Antibody Fv design against ribosomal protein uL24

The binder, an antibody Fv, covers a patch of short strands and neighbouring loops on the large ribosomal subunit protein uL24 from Chlamydiia. The patch includes an exposed strand edge and a loop of glutamate, glycine and threonine residues. All structures and effects below are computed, not measured, with each effect drawn from a comparison of predicted interfaces.

Target sequence: MDNKPSGSKKIRQGDTVVAIAGNSRGQIGTVQSCKGDRVIVQGLNVRKKHVKRSQEAPKGRIVEIERPIHISNLKVCVEGETTAKLKVRTNEQGHRQFVYHKDDQEVVYRSVKKPK

Starting design: VH: QVQLVESGGGVVRPGRSLRLSCAASGFTFSSYRMNWVRQAPGKGLEWVAYIRAVVDLIYYRDSVKGRFTISRDDSKNTLYLQMNSLRTEDTAVYYCARLPIPVGGPVKPSLMDAVWGLGTTVTVSS VL: DIVMTQSPLSLSVTPGEPASISCRSSQSLLRSNGNTYLDWYLQKPGHSPQLLIYLVSNRASGVPDRFSGSGSGTEYTLKISRVEAEDVGVYYCMQRSHEPYTFGQGTKLEIK

The two are predicted to dock like this:
């Protein structure tokens, strides 16, 4: 029963996204990572956190950390600051691609699978 | 290739209104926030307002709030500035501008382009 | 509102010599997203502004490598390693870290 991989099909590391709800609404950032339906976006949902002492921070300190954002509060920016509804199409080589409508044409956003 | 062309400037008395237009070409206008920036004669640049493409967020400098209205028509690739209750202090060349987009983390160079029009002159005098 | 203060306001330079323009902000321009939205523009006589530097130190497309930007926090510098006649105009720093966006007063660069 593999209905839907958690959230990462339409949003992946490296995508530019905009927050559409919550405290980060309207802010744009680059996806750092995805885990389930939770997404870390660089520069969004930043909170202060105490970092305990370690070799990298021998005195401990307060740092700013991006906290996860639920994927439903994000949309992919396909161009500039704007979003579009993404659909999947198979190209002539059999590769699946995300596409969107622009001026009555389908435009490729990116491949569904991350290139190796 | 990428071009912004302002129009609608003129000479008016204080208290009157003007509507500025900015025609965009050579880029996907609907995908970018757009700005008005003005420059009084012999003076520096002063940011006036922007309107975002997504989430319909608008911001004005305080001195024009309530008097000026920024708007856009994406089907016509046109930015507008409705200027009401004009004052002598509003006398300036008005530029339409696409400025770099603030993005968190690593940025794509295409998001950091800037495009300015040639400006349209507004003179408010008795 | 963040006040941007440029120094000097006027600069007269012998061709081939370096030039340096300072810009100070009334508060830090570093945002929590890790970027500092400080840009430099050149407005040549009779022209609209053109972007030279974005995000403190990145040259815009087509800008010669004799232009460089640096700084952090509240202090920023634009340097021209060798001034040429085409560099004449008014230089503006601009912050877009916090609304409203604000410009410095401008620095007029002239050739001796």
């Amino acid at each position: 029963m593999d209905n839907k991989p958690s959230g990462s099909k339409k949003i992946r590391q490296g995508d530019t996204v905009v927050a559409i709800a919550g405290n980060s609404r309207g802010q744009i950032g680059t996806v750092q990572s995805c885990k389930g339906d939770r997404v870390i976006v660089q520069g969004l949902n930043v909170r202060k956190k105490h970092v305990k002492r370690s070799q990298e921070a021998p005195k401990g300190r307060i740092v700013e950390i991006e906290r996860p954002i639920h994927i439903s509060n994000l949309k992919v920016c396909v161009e500039g600051e704007t979003t579009a509804k993404l659909k999947v199409r198979t190209n002539e080589q059999g590769h699946r691609q995300f596409v969107y409508h622009k001026d009555d044409q389908e435009v490729v956003y990116r491949s569904v699978k991350k290139p190796k | 290739q990428v071009q912004l062309v302002e129009s609608g400037g003129g000479v008016v008395r204080p208290g009157r209104s003007l509507r500025l237009s900015c025609a965009a070409s050579g880029f996907t206008f609907s995908s970018y926030r757009m700005n008005w920036v003005r420059q009084a004669p012999g003076k520096g640049l002063e940011w006036v307002a922007y309107i975002r493409a997504v989430v319909d967020l608008i911001y004005y400098r305080d001195s024009v709030k309530g008097r000026f209205t920024i708007s856009r028509d994406d089907s016509k690739n046109t930015l507008y500035l409705q200027m009401n209750s004009l004052r002598t202090e509003d006398t300036a060349v008005y530029y339409c501008a696409r400025l770099p987009i603030p993005v968190g983390g690593p940025v794509k160079p295409s998001l950091m382009d800037a495009v300015w029009g040639l400006g349209t002159t507004v003179t408010v005098s008795s | 509102d963040i006040v941007m203060t440029q120094s000097p306001l006027s600069l007269s330079v012998t061709p081939g010599e370096p030039a340096s323009i300072s810009c100070r902000s009334s508060q830090s321009l570093l945002r929590s997203n890790g970027n500092t939205y400080l840009d430099w523009y050149l407005q040549k006589p009779g022209h609209s502004p053109q972007l030279l530097i974005y995000l403190v130190s990145n040259r815009a497309s087509g800008v010669p490598d004799r232009f460089s930007g640096s700084g952090s926090g509240t202090e920023y510098t634009l340097k021209i390693s060798r001034v040429e006649a085409e560099d004449v105009g008014v230089y503006y720093c601009m912050q877009r870290s916090h609304e409203p966006y604000t410009f410095g007063q401008g620095t007029k660069l002239e050739i001796k």

Numbering is sequential along each chain. At the start, heavy-chain CDR-H1 and CDR-H2 gather around the target's E79–T82 loop, where heavy-chain R33 and R52 both form salt bridges with target E81. CDR-H3 runs along the target's I28–T30 strand, and light-chain N33 rests against target G43.

The first mutant is heavy-chain S31G + light-chain R96Y. Heavy-chain S31 lies against target E79 and T82 and hydrogen-bonds to T82 and the E81 backbone; light-chain R96, in CDR-L3, has no steady contact. The variant is predicted to roughly preserve affinity, and the starting design stays. The glycine still bonds to target E81 and T82 through its backbone, the tyrosine finds no partner, and heavy-chain P106 loses its bond to target T30. The serine side chain appears dispensable.

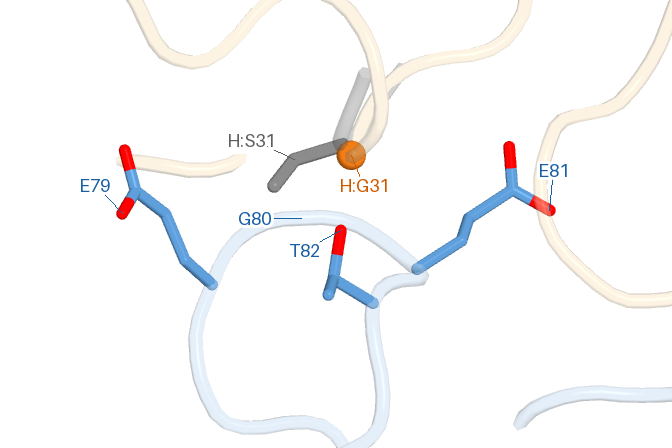
Heavy-chain S31G beside target E79, G80, E81 and T82, with the old side chain gray, the new one orange and the target's residues blue. Only one of the repeated predictions is pictured each time, with dashes for its possible hydrogen bonds; a bond that most other predictions lack is treated as absent in the text.

Heavy-chain S31G+R52Y repeats the glycine edit and replaces the CDR-H2 arginine that pairs with target E81 and bonds to the target's G26 backbone. Relative to the starting design, predicted binding improves, and both edits are carried forward. The tyrosine lies against target V18 and E81 and bonds to the E81 backbone, while the glycine only grazes the loop. Heavy-chain R33 takes over the bond to target G26, and heavy-chain V55 reaches target I20. An aromatic ring may suit this partly nonpolar spot, although R52Y is not tested alone.

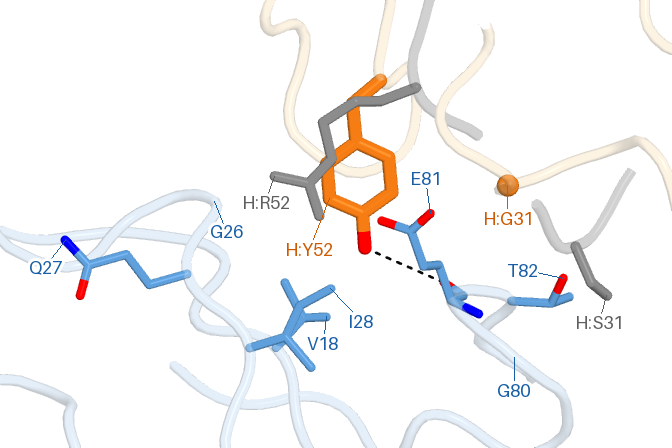
Heavy-chain R52Y and S31G with target V18, G26–I28 and G80–T82.

Heavy-chain V54S+G105H alters two light contacts: the CDR-H2 valine brushes target V18, E81 and T83, and the CDR-H3 glycine brushes target Q42. The model expects binding to fall sharply, so the pair is dropped. No reliable placement of the antibody emerges, which leaves no contacts to explain the loss or assign it to either edit.

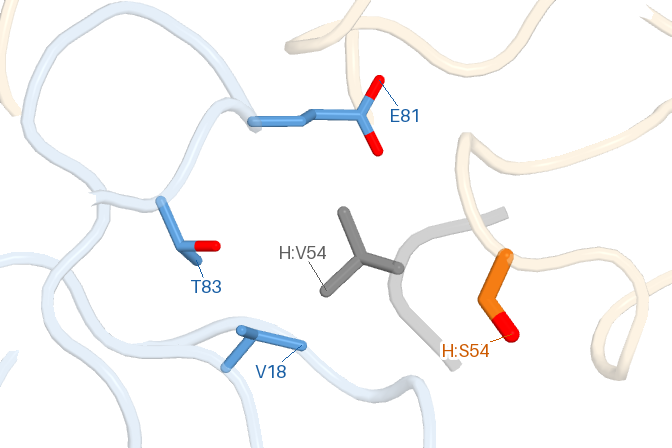
Heavy-chain V54S, laid onto the earlier design's pose, near target V18, E81 and T83.

Heavy-chain T28K+Y52G replaces a CDR-H1 threonine that bonds to target E79 and touches T82, and removes the ring lying on target V18 and E81. Against the best design so far, its predicted binding is judged far worse, and neither edit is kept. The model cannot settle on a complex. Losing the ring could leave a gap, but the lysine may also contribute.

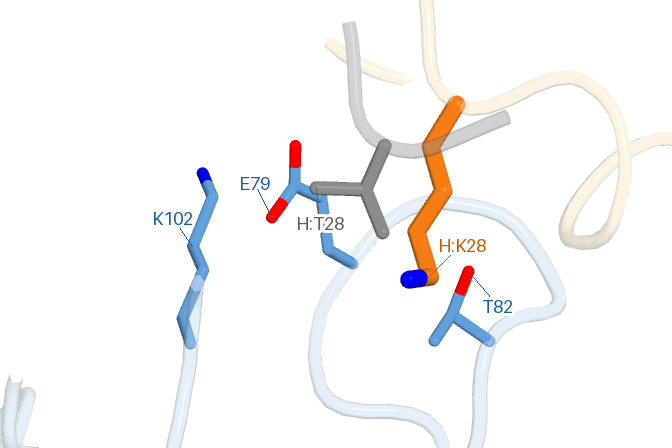
Heavy-chain T28K with target E79, T82 and K102.

Heavy-chain I101A shortens a CDR-H3 side chain that rests on target G80 and E81. This variant is predicted to enhance affinity and is carried forward. The alanine still touches target E81, and the surroundings rearrange: heavy-chain P102 gains a backbone bond to target I28, heavy-chain L57 meets target R25, and heavy-chain Y32 shifts from target G80 to E81. Heavy-chain R33 gives up its salt bridge. The smaller residue probably lets CDR-H3 settle against the strand edge.

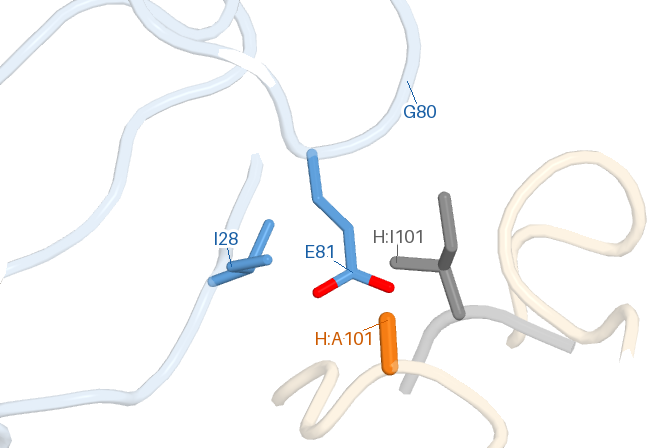
Heavy-chain I101A with target I28, G80 and E81.

Heavy-chain G31Y+L57Y puts tyrosines in place of the glycine that skims target E81 and T82 and the CDR-H2 leucine on target R25. Relative to the best design so far, modelled binding deteriorates greatly, and the edits are discarded. There is no dependable pose to inspect. Crowding of the target's acidic loop by the first ring is plausible, but the two edits cannot be separated.

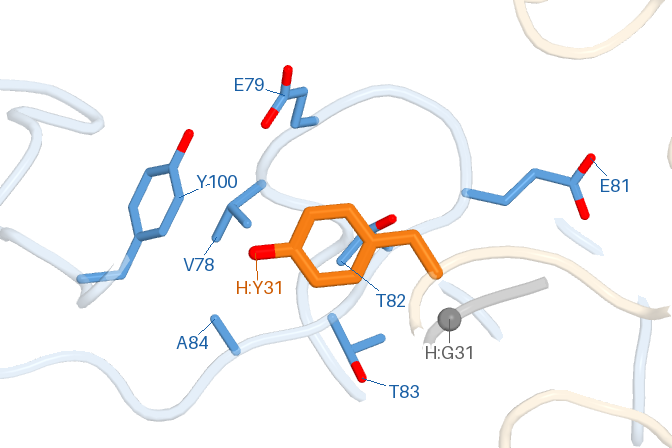
Heavy-chain G31Y, laid onto the earlier design's pose, with target residues including E79, E81, T82 and Y100.

Heavy-chain P102I+V107P removes one CDR-H3 proline and adds another. The old proline touches target I28 and pairs with its backbone; the valine has no lasting contact. The model expects binding to rise, and both edits are carried forward. The isoleucine keeps the backbone bond and lies against target Q27. The new proline stays off the target, but its neighbour, heavy-chain K108, gains a hydrogen bond to target T16. Better packing, a more suitable loop shape or both could be responsible.

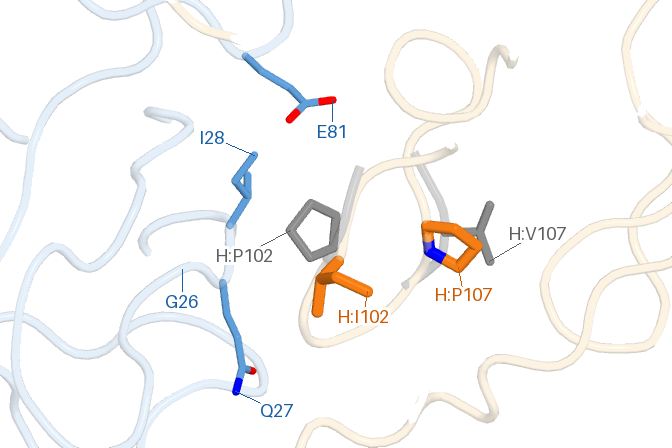
Heavy-chain P102I and V107P with target G26, Q27, I28 and E81.

Heavy-chain Y52R+I102P restores two starting residues. By now the tyrosine rests on target G26, while the isoleucine contacts target Q27 and the I28 backbone. Compared with the best design so far, computed binding is judged far worse, so the reversions are dropped. No trustworthy complex is predicted. Both residues are tolerated in the starting design, which suggests that their effect depends on the surrounding edits.

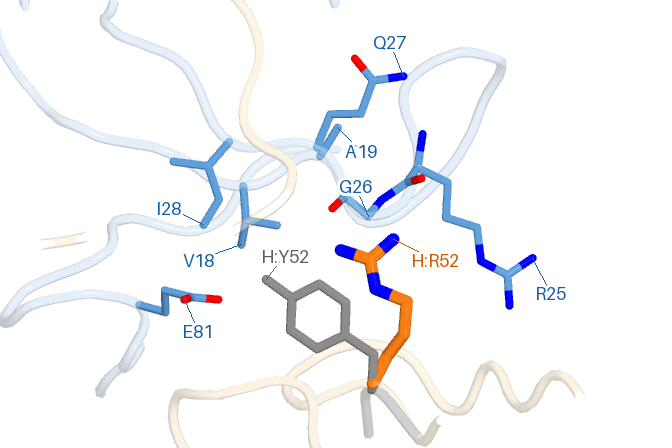
Heavy-chain Y52R, laid onto the earlier design's pose, with target V18, A19, R25–I28 and E81.

Heavy-chain I102N+G105H changes the same isoleucine on target Q27 and I28, along with the glycine that grazes target Q42 and G43. The variant is predicted to lower affinity greatly and is set aside. The asparagine engages target E81 instead of the strand, and the histidine only brushes target T30 and Q42. Heavy-chain R33 regains its salt bridge, while heavy-chain T28 leaves target T82. The lost strand pairing may outweigh the new polar contacts.

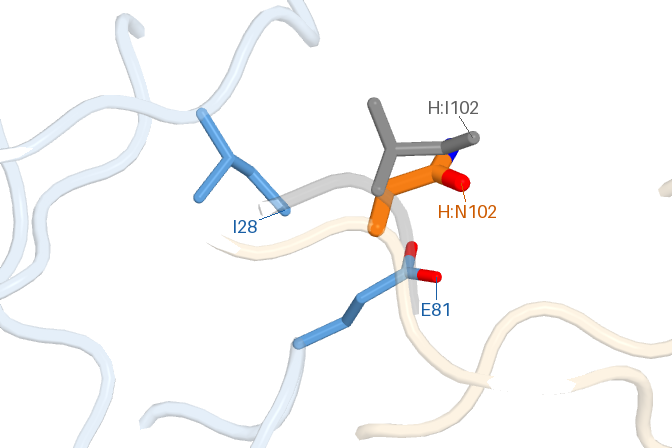
Heavy-chain I102N with target I28 and E81, the old binder laid onto the new pose.

Heavy-chain L111N + light-chain S32T edits a CDR-H3 leucine resting on target G80 and a CDR-L1 serine just within reach of target G43 and V46. Relative to the best design so far, predicted binding deteriorates sharply, and neither edit stays. Both new residues make hydrogen bonds, the asparagine to the target's G80 backbone and the threonine to that of G43. Again the heavy-chain R33 salt bridge returns as heavy-chain T28 and Y32 lose their contacts with target T82 and E81, respectively. That shift may be the cost, since the local contacts do not explain the drop.

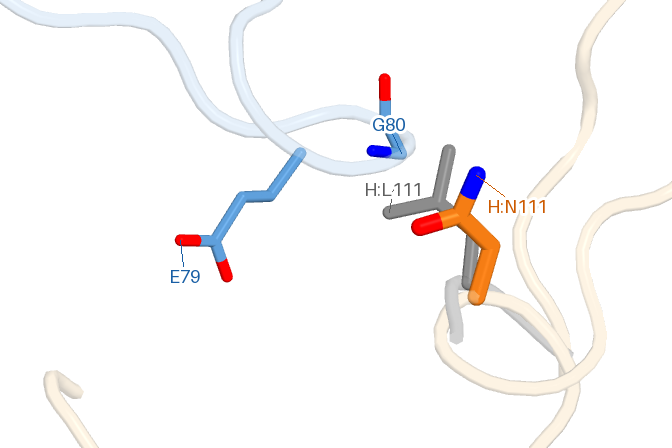
Heavy-chain L111N with target E79 and G80, the old binder laid onto the new pose.

Heavy-chain G104L + light-chain N33S replaces the CDR-H3 glycine that pairs with the target's I28 backbone and the CDR-L1 asparagine now bonded to target Q27. The model expects binding to fall steeply, and the pair is not kept. The antibody finds no convincing position. Both old residues hold the same target strand, so either edit could disturb it.

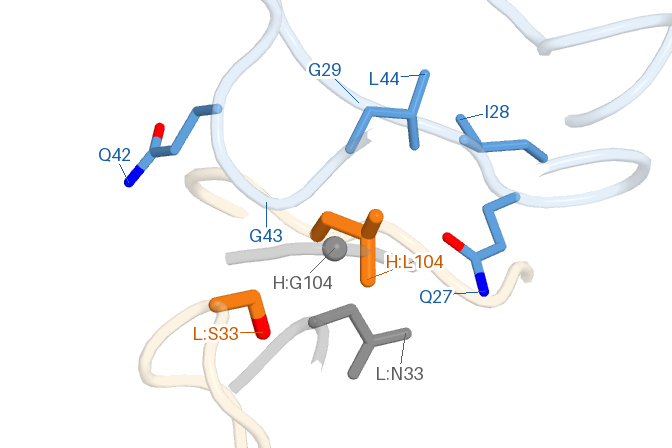
Heavy-chain G104L and light-chain N33S with target Q27–G29 and Q42–L44.

Heavy-chain T28S+G31L trims the threonine that touches and bonds to target T82, and enlarges the glycine beside target E81 and T82. Set against the best design so far, its modelled binding is judged far worse, and both edits are dropped. The leucine now lies on target T82, while the serine only skims target E79 and K102. The added bulk may displace CDR-H1, though this mutant alone cannot show that.

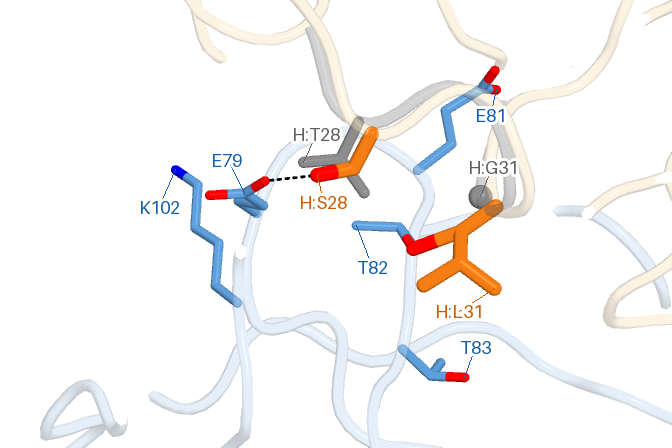
Heavy-chain T28S and G31L with target E79, E81, T82, T83 and K102.

Heavy-chain I102T+G104S changes both residues that pair with the backbone of target I28. This variant is predicted to be strongly affinity-lowering and is discarded. The threonine bonds to target E81 and the serine to target T30, and neither keeps its bond to I28. Heavy-chain T28 again leaves target T82 as the heavy-chain R33 salt bridge returns. The hydroxyl groups seem to favor other partners, drawing CDR-H3 out of register with the strand.

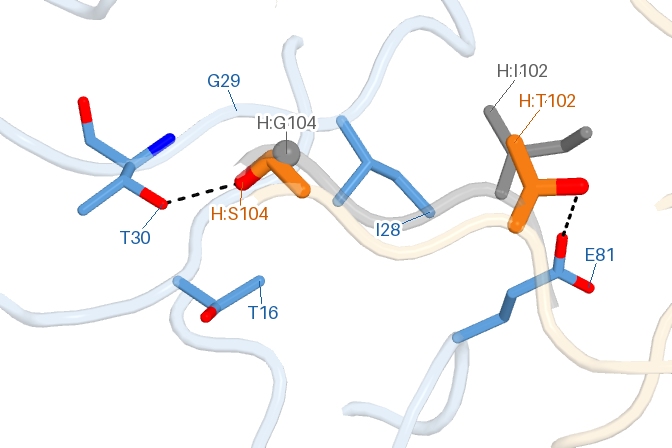
Heavy-chain G104S and I102T with target T16, I28–T30 and E81, the old binder laid onto the new pose.

Heavy-chain G104L, now on its own, adds a side chain to the glycine paired with target I28. Relative to the best design so far, computed binding deteriorates greatly, and the glycine stays. The leucine keeps the backbone bond and adds contacts with target Q27, G43 and L44, so the contacts do not account for the result. The loop may need a backbone shape or close fit that glycine allows. This edit could by itself explain the earlier loss alongside light-chain N33S.

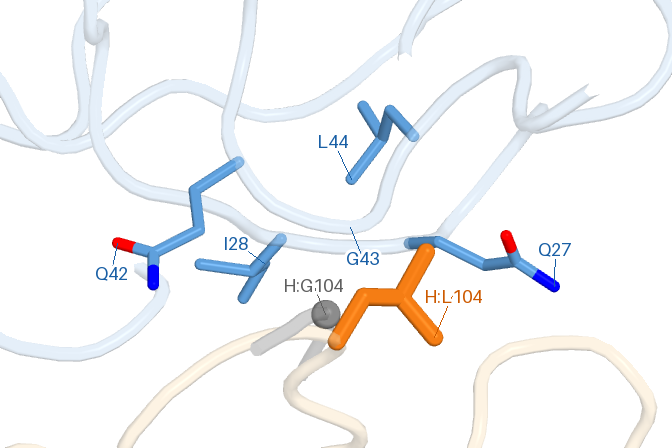
Heavy-chain G104L with target Q27, I28 and Q42–L44.

Heavy-chain T28S+D56Q edits the threonine on target T82 and a CDR-H2 aspartate whose backbone bonds to target R25. The model expects binding to hold about level, and the best design so far is unchanged. Both new residues keep the old contacts, probably because backbone bonds depend little on the side chain. Serine is tolerated here, which points to the leucine as the likelier problem in heavy-chain T28S+G31L.

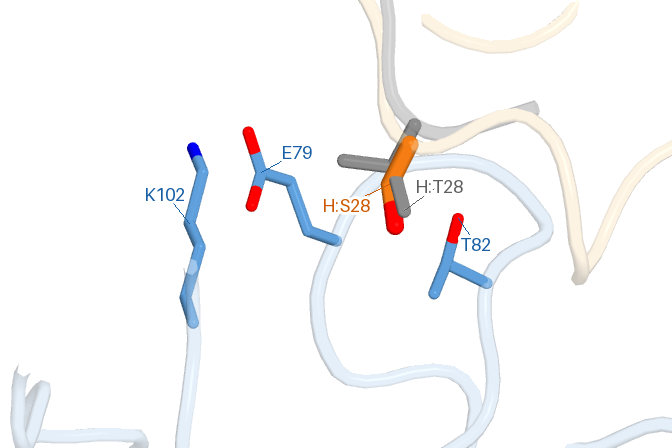
Heavy-chain T28S with target E79, T82 and K102.

Heavy-chain G31F+D56E places a ring on the glycine near target E81 and T82, and lengthens the aspartate bonded to target R25. Weighed against the best design so far, its predicted binding is judged far worse, and it is not adopted. The glutamate keeps the backbone bond. The phenylalanine contacts target E79, T82, Y100 and K102, but heavy-chain T28 and Y32 lose their hold on target T82 and E81, and the heavy-chain R33 salt bridge reappears. Bulk at heavy-chain position 31 again seems to reseat CDR-H1, although it is never tested alone.

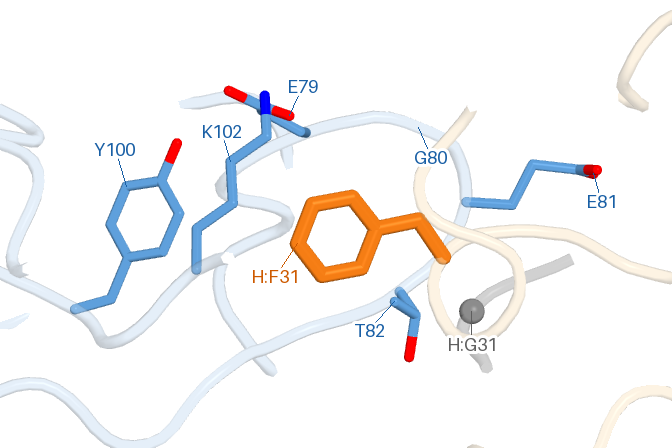
Heavy-chain G31F with target E79–T82, Y100 and K102.

The best design overall carries heavy-chain S31G+R52Y+I101A+P102I+V107P, with the light chain unchanged. Its interface is modelled with confidence, and it is predicted to bind far better than the start.

Final design: VH: QVQLVESGGGVVRPGRSLRLSCAASGFTFSGYRMNWVRQAPGKGLEWVAYIYAVVDLIYYRDSVKGRFTISRDDSKNTLYLQMNSLRTEDTAVYYCARLPAIVGGPPKPSLMDAVWGLGTTVTVSS VL: DIVMTQSPLSLSVTPGEPASISCRSSQSLLRSNGNTYLDWYLQKPGHSPQLLIYLVSNRASGVPDRFSGSGSGTEYTLKISRVEAEDVGVYYCMQRSHEPYTFGQGTKLEIK

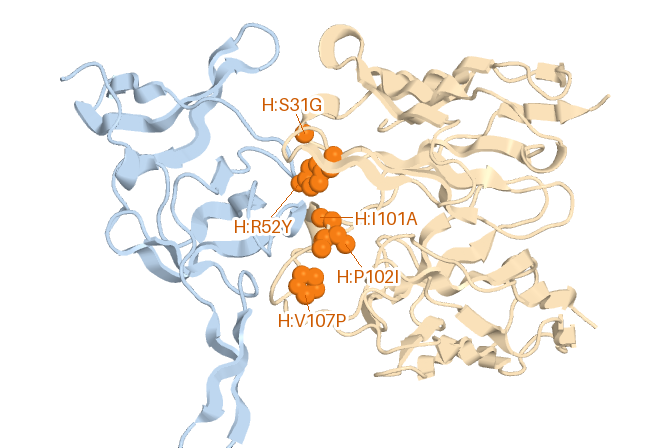
The whole final complex, with the target pale blue, the binder pale orange and the side chains that differ from the start as orange spheres.

The predictions favor a binder that pairs its CDR-H3 backbone with the target's strand edge at I28. Heavy-chain positions 102 and 104 carry that pairing, and do best with a nonpolar isoleucine and a glycine, respectively. Around them, the preferred design has a small alanine at heavy-chain 101 and a proline at 107. Heavy-chain V103 lies on target I28, heavy-chain K108 bonds to target T16 and T30, heavy-chain L111 covers target G80, and light-chain N33 bonds to target Q27.

In the other heavy-chain loops, the predictions favor glycine at 31, threonine or serine at 28 against target T82, and tyrosine at 52 beside target G26. Heavy-chain Y32 rests on target E81, and the aliphatic heavy-chain V55 and L57 cover target I20 and R25. Heavy-chain 56 bonds through its backbone and accepts glutamine as well as aspartate.

They disfavor leucine at heavy-chain 104 and, on the evidence of paired edits, bulky residues at heavy-chain 31, polar replacements at 102, 104 and 111, histidine at 105 and removal of the ring at 52. Extra hydrogen bonds or a salt bridge to target E81 are no guarantee of better predicted binding: several mutants gain them, lose their hold on the strand edge or the heavy-chain T28 contact with target T82, and fare far worse.